The starting design was an 87-residue minibinder that rested against a short-chain dehydrogenase from Actinomycetes through its N-terminal region, its three helices and the loop between the last two. All structures and outcomes here came from a predictive model and may not match real binding.

Target sequence: MEPRTIVITGASSGIGEAAARTLAQTGDTIVVVGRSEQRTRAVAEDIGADYFLADFTRLDEVRELALALRIKYPRIDVLANNAGGIMGRRELTPDGFEKTLQVNHLAPFLLTRLLHDVLVASQARIINTSSVAHRLFGRLDIDDLDAAGKYSANRAYGNAKLANILFTKELHRRFAGTGLTTAAFHPGGVATNFSAGSTSFMRFAYGSSGARSYMLTPAQGAQTLVWLAIGEPGLDWESGGYFAKRKPARASRQANDVELARELWLRSEQMLAHWLPDPSSTGE

Starting binder sequence: MAFYIIERDGKYYLADDDSTFTIEDLLRAFGLNLSLEELRRLVEERLRENGNEENEDGNPITEEELLQYMFFYLLDLFDRRKERRER

Backbone model:
Amino acid sequence: MEPRTIVITGASSGIGEAAARTLAQTGDTIVVVGRSEQRTRAVAEDIGADYFLADFTRLDEVRELALALRIKYPRIDVLANNAGGIMGRRELTPDGFEKTLQVNHLAPFLLTRLLHDVLVASQARIINTSSVAHRLFGRLDIDDLDAAGKYSANRAYGNAKLANILFTKELHRRFAGTGLTTAAFHPGGVATNFSAGSTSFMRFAYGSSGARSYMLTPAQGAQTLVWLAIGEPGLDWESGGYFAKRKPARASRQANDVELARELWLRSEQMLAHWLPDPSSTGE
Amino acid sequence: MAFYIIERDGKYYLADDDSTFTIEDLLRAFGLNLSLEELRRLVEERLRENGNEENEDGNPITEEELLQYMFFYLLDLFDRRKERRER
């Protein structure tokens, strides 16, 4: 069998690292993307993968990543959009967007869109990491995506993880006829990220570290991502779906709102117009 | 920074690499005038509002799932309260 090319963002730690390590055993070309050179290079060297660096708070770096991937890899069989996390208090990036929204949604949206023709030509699967947090905190307001009105770190995170599901479903709706397949998933109770701002008080209140974890290990949490990456769309899982524990999972009400998914797509394109190719200048 | 929900001797804790806390510990430490049962009801109502009365399999929400949501909600209440006090 010809080796595939598998790109994983957020692969320097946690679920992404665990998935990269497992997938490296298949003989495919693994490409790990991270923000920290030290951690990203360490993972890549350990498993024989290629690596790239990108800070998703800087959309020009997402464009540079897309270009570098396009130049080096004539095909990309799997794009796993896994980078993300809770970014804390409301902060605008240098690009002018709310940081959690940008890192978790706008950056992977842009990366995927900039690689669109390579992904279509490859009949790729696009896998987007969501979270159980979307069920509790996701209440997307299409008229205030940057959360300028009311903000909490967990609502911003929940909205971004809901956006990952909406993006997955809209990609499927728009492009399934091209051979692209899409999936969203959550890793379970593993690597649940909370606001960094709340940890200083807890460190003050507690000084010991002795509890054993009964939550999933990163390797266990990565099982659904690996299953989506290795499995056969249409046989093992259906494109446009949301998954957990290697099976279909129910998402929140808004995740199934077709018009919201369409509106989010169009609004995301408007927000990213500066970084997306100009259709009139390229496509005559 | 990552936090985990862990179970030890039938009790659930919020943990990171250095620290662990029960929900009761956090309620006390955050100064929230909120009982464990009141926190549970708030979380159940939030899930109901979002169409999530059942879990992802279509079954009743498990205790482990509910406790995970309760930790998320509690940390959100703390972050919002901290932001109001900081100016």

The binder's second helix and the following loop formed hydrogen bonds and salt bridges around the target's Arg135, Arg139 and the stretch from Lys247 to Arg253. Its third helix lay across target Leu136 and Phe137, while its N-terminal region and first helix met a largely hydrophobic surface that included Phe201 and Met202. Each variant was built from, and compared with, the best design so far, called the incumbent.

The first variant was V43A/R48P/F72Y. In the binder's second helix, Val43 and Arg48 had grazed target Leu136 and Arg253, and in the third, Phe72 had lain against target Phe137 and Phe194. Computed binding went down, and the model found no reliable placement. Proline may have disrupted the helix, or the tyrosine hydroxyl may have suited its nonpolar surroundings poorly.

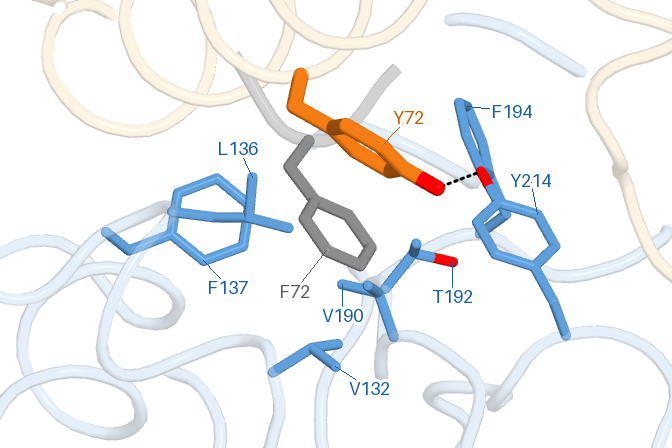
F72Y beside target Leu136, Phe137 and Phe194, with the old side chain in gray, the new one in orange and target residues in blue. These views use one predicted model apiece and draw its polar contacts as dashes; the description keeps to bonds found in a majority of the models.

I6K/K82H replaced a loop isoleucine resting on target residues Ala211 to Ser213 and a third-helix lysine that brushed target Gly197. Predicted binding was about unchanged, so the starting design stayed. The binder shifted, Lys6 found no lasting partner and binder Phe71 reached target Phe201, perhaps offsetting the loss.

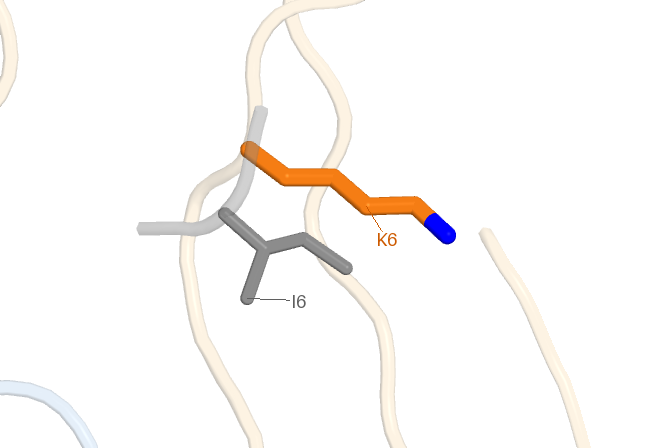
I6K, with the old binder laid onto the new pose and no target residue near enough to draw.

Y69F/Y73F removed two hydroxyls from the third helix. Tyr69 had hydrogen-bonded to target Arg135 and leaned on it and Leu136, whereas Tyr73 had only skimmed Leu136 and Phe137. The pair was predicted to diminish binding greatly, leaving no dependable pose. Phenylalanine cannot make Tyr69's hydrogen bond, which is the likeliest explanation, although neither mutation was tested alone.

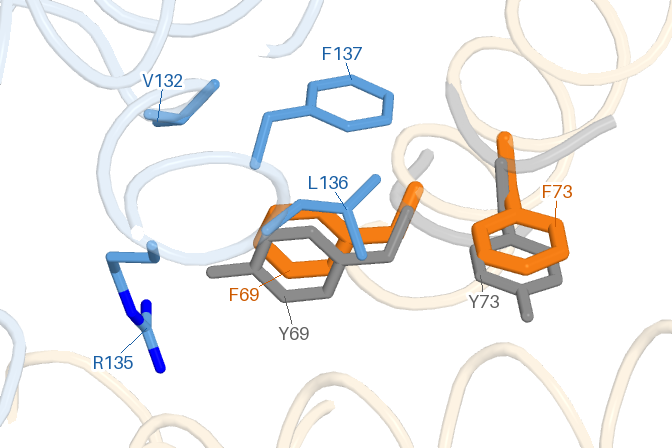
Y69F and Y73F with target Val132, Arg135, Leu136 and Phe137.

R8Y/F21L/E56T altered three loop positions. Arg8 had lightly met target Gly210 to Arg212, and Phe21 had covered Met202, Ala205 and Tyr206. Glu56 had fitted against target Arg135, His186 and Ala249, hydrogen-bonding to His186 and, backbone to backbone, to Arg250. By the model, this variant was far less likely to bind, and its position became uncertain. Short, branched threonine probably could not reproduce glutamate's reach, and leucine may have covered less hydrophobic surface.

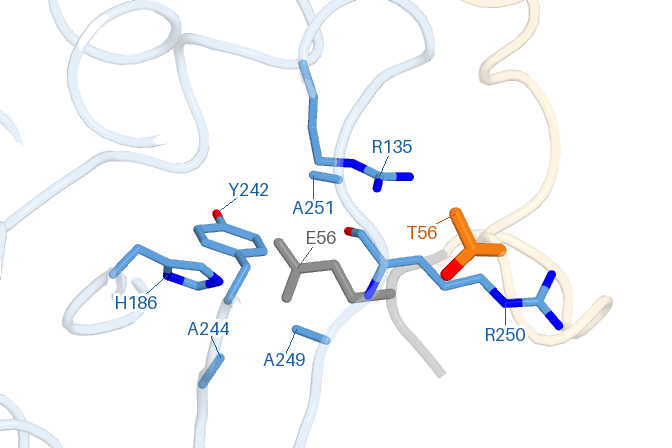
E56T laid onto the earlier pose, near target Arg135, His186 and Arg250.

The loop residues changed in R8G/D18N/N55W had all been peripheral: Arg8 near target Gly210 to Arg212, Asp18 near Ser209, and Asn55 near Arg135 and Arg250. The mutations were expected to hurt, and no clear pose emerged. Such faint contacts do not explain the result, though a bulky tryptophan beside binder Glu56 may have disturbed that loop.

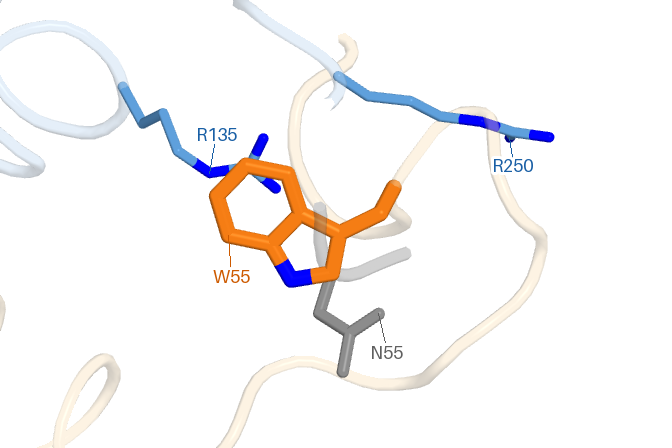
N55W laid onto the earlier pose, with target Arg135 and Arg250.

E64Q/L75S lay in the third helix, where Glu64 had no steady partner and Leu75 had pressed against target Phe194 and Met202. Computed binding went up, and the variant became the incumbent. In a shifted pose, Gln64 met target Tyr214, and Ser75 hydrogen-bonded to Asn154 while touching Phe201. Binder Met1 and Phe3 also reached target Tyr206. A small polar side chain may have let the helix settle differently, but the credit could not be divided between the mutations.

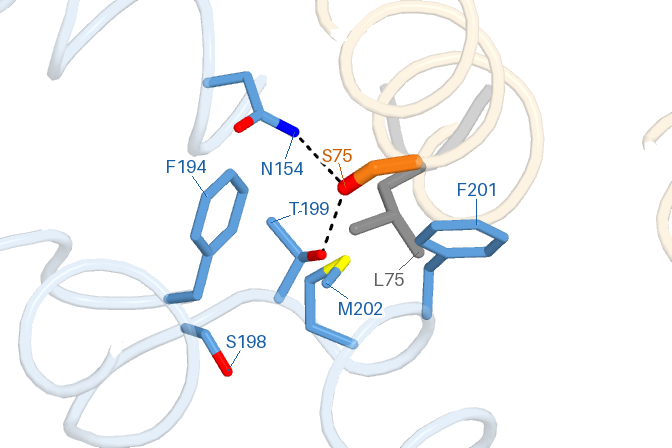
L75S among target Asn154, Phe194, Phe201 and Met202.

F72Q/F78Y changed two phenylalanines of the same helix, the first lying on target Phe137 and Phe194, the second on Ser200 and Phe201. The model rated binding about the same, and the incumbent stood. Gln72 still touched Phe137, but Tyr78 had no consistent contact. As the pose moved, new N-terminal contacts with target Arg212 and Met215 may have balanced those lost at Tyr206.

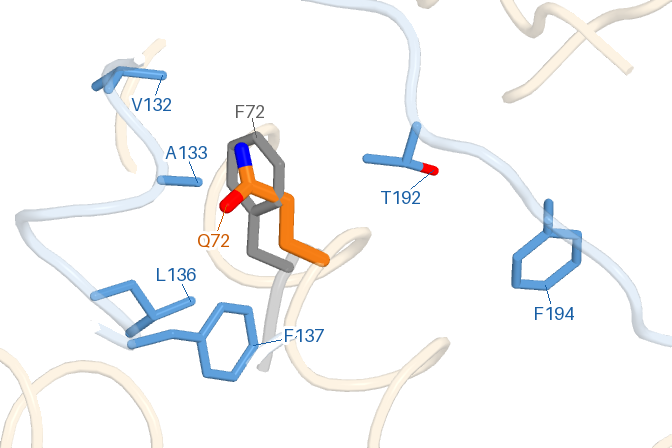
F72Q with target Leu136, Phe137 and Phe194.

In N50A/R80Q, the second-helix Asn50 had hydrogen-bonded to the backbone of target Arg135 and Leu136, while its own backbone paired with that of Arg253. Arg80, in the third helix, had touched target Ser152 near the like-charged Arg155. Computed binding fell sharply. Ala50 made only glancing contacts, Gln80 made no steady ones, and binder Asn52 lost a hydrogen bond to target Arg135. Alanine has no amide to offer backbone groups, so its introduction probably loosened this whole polar network.

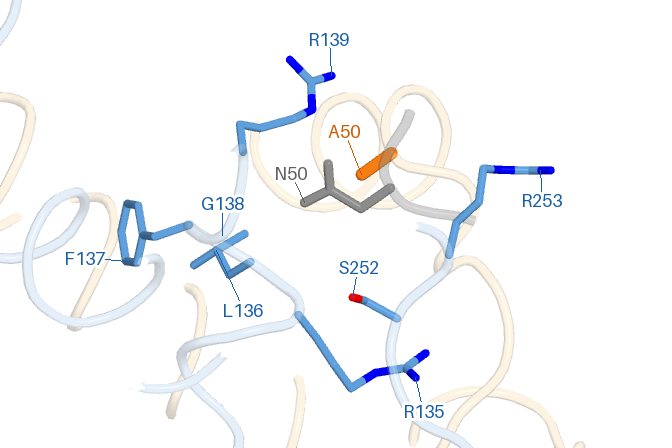
N50A beside target Arg135, Leu136, Arg139 and Arg253.

A2I/D17E/E83W involved the fringe: the loop residues Ala2 and Asp17 had brushed the region of target Arg212, and third-helix Glu83 had brushed Arg89. This variant was less likely to bind, by the model. Trp83 settled on target Gly88 and Arg89, and Glu17 made a backbone hydrogen bond with Ser198, but the binder moved and gave up contacts with Tyr206 and Phe201. The gains at the edge apparently did not repay those losses.

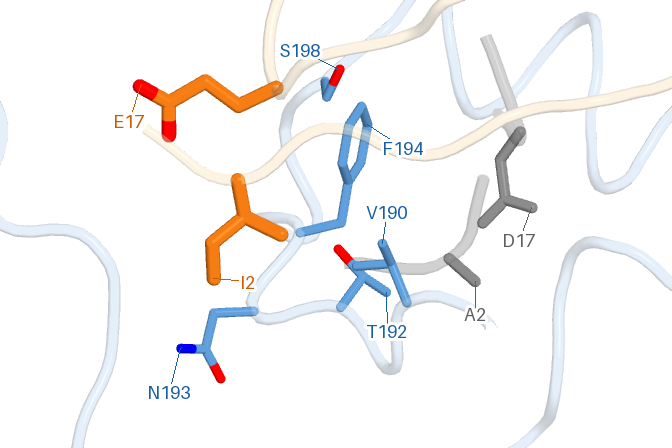
A2I and D17E, with the old binder laid onto the new pose, near target Thr192, Asn193 and Ser198.

A2R/E56Y/Y73N replaced the lightly engaged Ala2, the Glu56 that bonded to target His186 and Arg250, and Tyr73, which now rested on target Leu136. It was expected to hurt badly, and the model could not place the binder with confidence. An aromatic ring may have fitted poorly where the slender, charged glutamate had been, while asparagine offered little to a leucine.

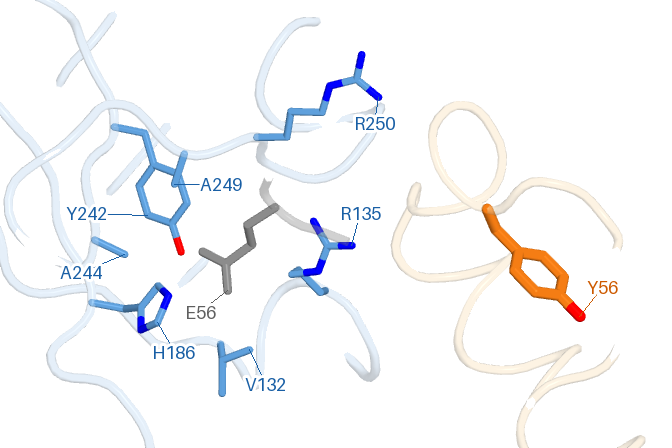
E56Y laid onto the earlier pose, with target Arg135, His186 and Arg250.

A2K/F72M/D76Y changed Ala2 again, along with Phe72, on target Phe137 and Phe194, and its helix neighbour Asp76. That aspartate had touched target Phe137 and Asn154, hydrogen-bonded to Ser152 and formed a salt bridge with Arg155. Predicted binding held roughly level, and the mutations were not kept. In the altered pose, Met72 spread over target Val132, Ala133, Leu136, Phe137 and Tyr206, whereas Tyr76 stayed in contact but lost both polar bonds. Gain and loss may have cancelled.

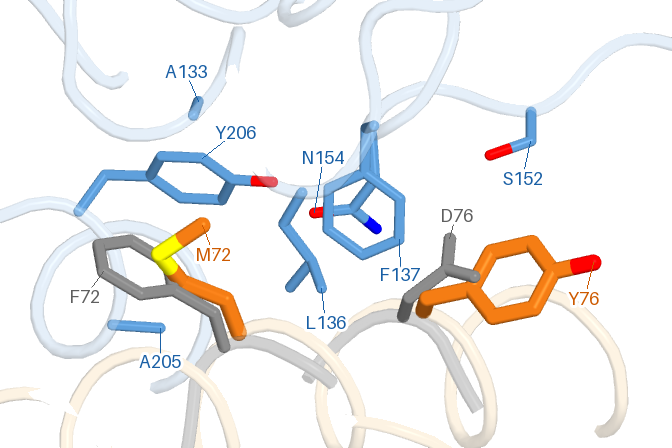
F72M and D76Y with target Leu136, Phe137, Ser152 and Asn154.

F3E/I5M/D79E combined two N-terminal mutations with one in the third helix. Phe3 had lain on target Tyr206, Ile5 had skimmed Tyr214, and Asp79 had hydrogen-bonded to Thr199 and the backbone of Ser200. The set was predicted to boost binding and was carried forward. Glu79 bonded to the backbone of both Ser200 and Phe201, plausibly because its longer side chain better reached the start of that target helix, where free amide groups welcome a carboxylate. Glu3 and Met5 made little contact, but binder Tyr4 gained target Phe194 and Met202, which may also have contributed.

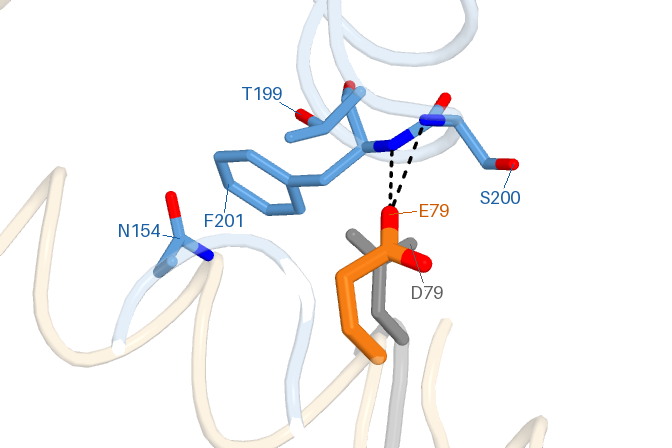
D79E next to target Thr199, Ser200 and Phe201.

G51D/N52H/E83F altered the turn after the second helix and the far end of the third. Gly51 had grazed target Arg253, Asn52 had hydrogen-bonded to Arg135 and touched Ser252, and Glu83 had hovered near Arg89, Tyr151 and Ser152. Computed binding dropped steeply, with no trustworthy pose. The turn may have needed glycine's backbone freedom, or lacked room for a histidine ring.

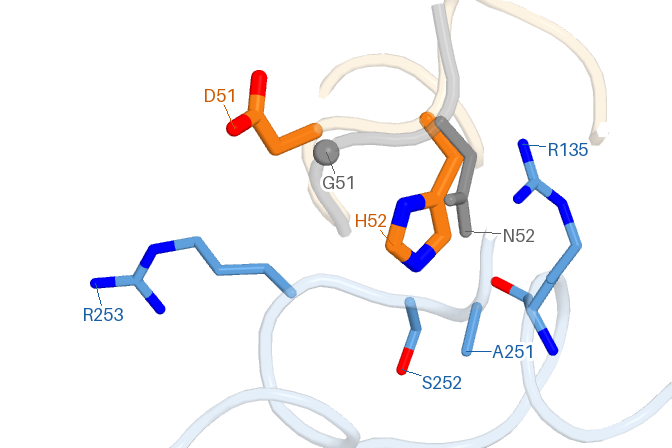
N52H and G51D with target Arg135, Ser252 and Arg253.

L47D/E56Q removed a second-helix leucine from target Leu136 and neutralized the glutamate bonded to target His186. The model judged binding much less likely and settled on no arrangement. A charge against Leu136 was probably costly. Glutamine preserved the length at position 56, so the negative charge near target Arg135 may have mattered too, although Glu56 was never mutated alone.

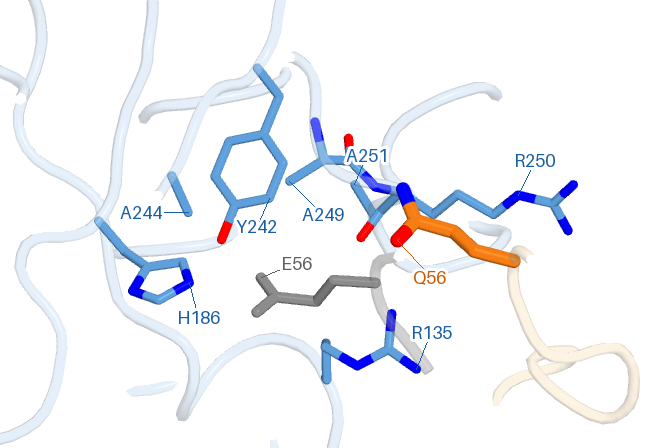
E56Q laid onto the earlier pose, beside target Arg135, His186 and Arg250.

In Y4E/D57E/E83P, binder Tyr4 had been nestled among target Gly189, Phe194, Met202 and Met215, with hydrogen bonds to Asn193 and Tyr206. The loop residue Asp57 had formed a salt bridge with target Lys247, and Glu83 had remained marginal. These mutations were predicted to diminish binding severely. Glu57 retained the bridge, but Glu4 and Pro83 had no stable partners. Charging a hydrophobic contact was a likely cause, and proline may also have frayed the helix.

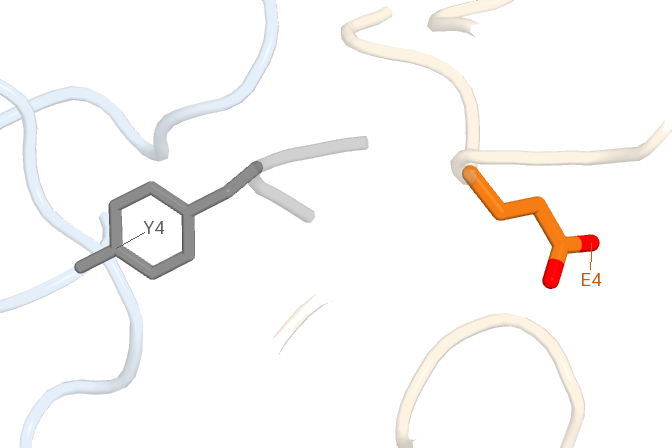
Y4E, with the old binder laid onto the new pose and no target residue within drawing range.

S75F/K82R/E83Q lay wholly in the third helix. Ser75 had hydrogen-bonded to target Asn154 and touched Phe201, Lys82 had bonded to Ser200, and Glu83 had sat loosely near Arg89. Computed binding went far down. Phe75 contacted Asn154, Phe201 and Met202, but both hydrogen bonds vanished, the pose shifted, and binder Tyr4 left target Phe194 and Met202. Together with the earlier replacement of leucine, this suggested that position 75 preferred something small and polar.

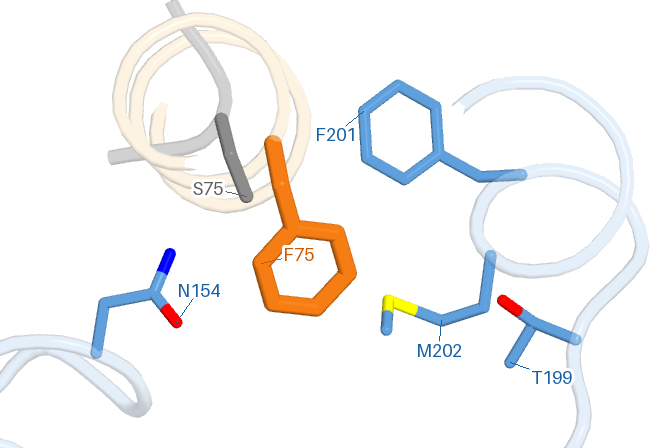
S75F with target Asn154, Thr199, Phe201 and Met202.

A2E/N52A/F72M replaced Ala2, by then against target Gly189 and Met215, Asn52, bonded to Arg135, and Phe72, resting on Phe137. The combination was expected to help and became the incumbent. Met72 reached across target Val132, Ala133, Leu136 and Phe137, probably because a flexible chain could follow that surface better than a rigid ring. Ala52 kept a backbone hydrogen bond to Arg135, suggesting that the asparagine amide had been dispensable. Binder Glu86 gained a salt bridge with target Arg89, while Glu2 had no steady contact and Tyr4 lost its hold on Phe194, Met202 and Tyr206. No single mutation could be credited.

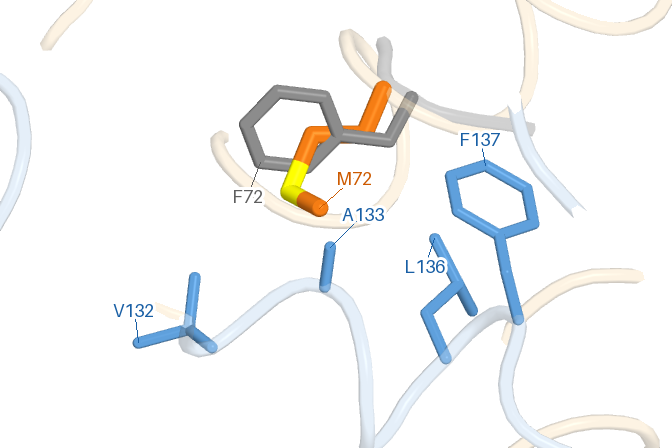
F72M against target Val132, Ala133, Leu136 and Phe137.

This last variant was the best overall, carrying A2E/F3E/I5M/N52A/E64Q/F72M/L75S/D79E. The model placed it confidently and rated it far more likely to bind than the starting design.

Final binder sequence: MEEYMIERDGKYYLADDDSTFTIEDLLRAFGLNLSLEELRRLVEERLRENGAEENEDGNPITEQELLQYMFMYLSDLFERRKERRER

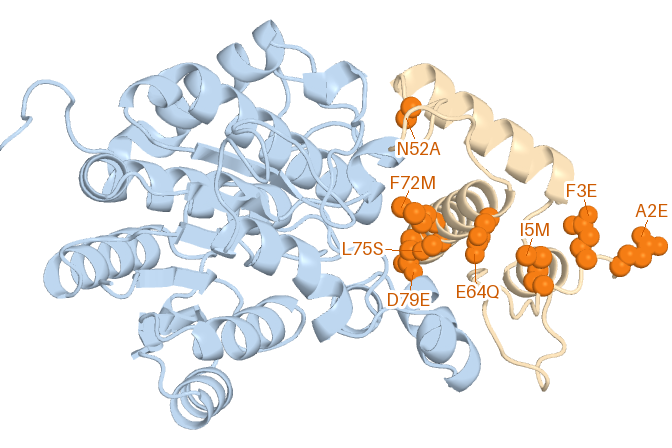
The final complex, with the target in pale blue, the binder in pale orange and side chains that differ from the start as orange spheres.

The predictions favored a binder that held a polar network around target Arg135, His186 and Lys247 to Arg253. That meant an amide at binder position 50, glutamate at 56 and the tyrosine hydroxyl at 69, supported by acidic residues at 49, 54 and 57, with glycine at 51 and a small residue at 52. Beside this network, target Leu136 and Phe137 suited nonpolar cover from Leu47, Met72 and Tyr73, while target Phe201 was covered by Phe30, Leu74 and Phe78. Along the third helix, the model favored a small hydroxyl at 75 and glutamate at 79, facing target Thr199 to Phe201.

Variants predicted to bind less well included those that removed the network's key hydrogen bonds, put charge on an engaged hydrophobic contact, added bulk at 52, 55 or 75, or placed proline in a helix. Because mutations always came in groups, these preferences remained inferences, and the N-terminal contacts, which changed from pose to pose, were the least dependable guide.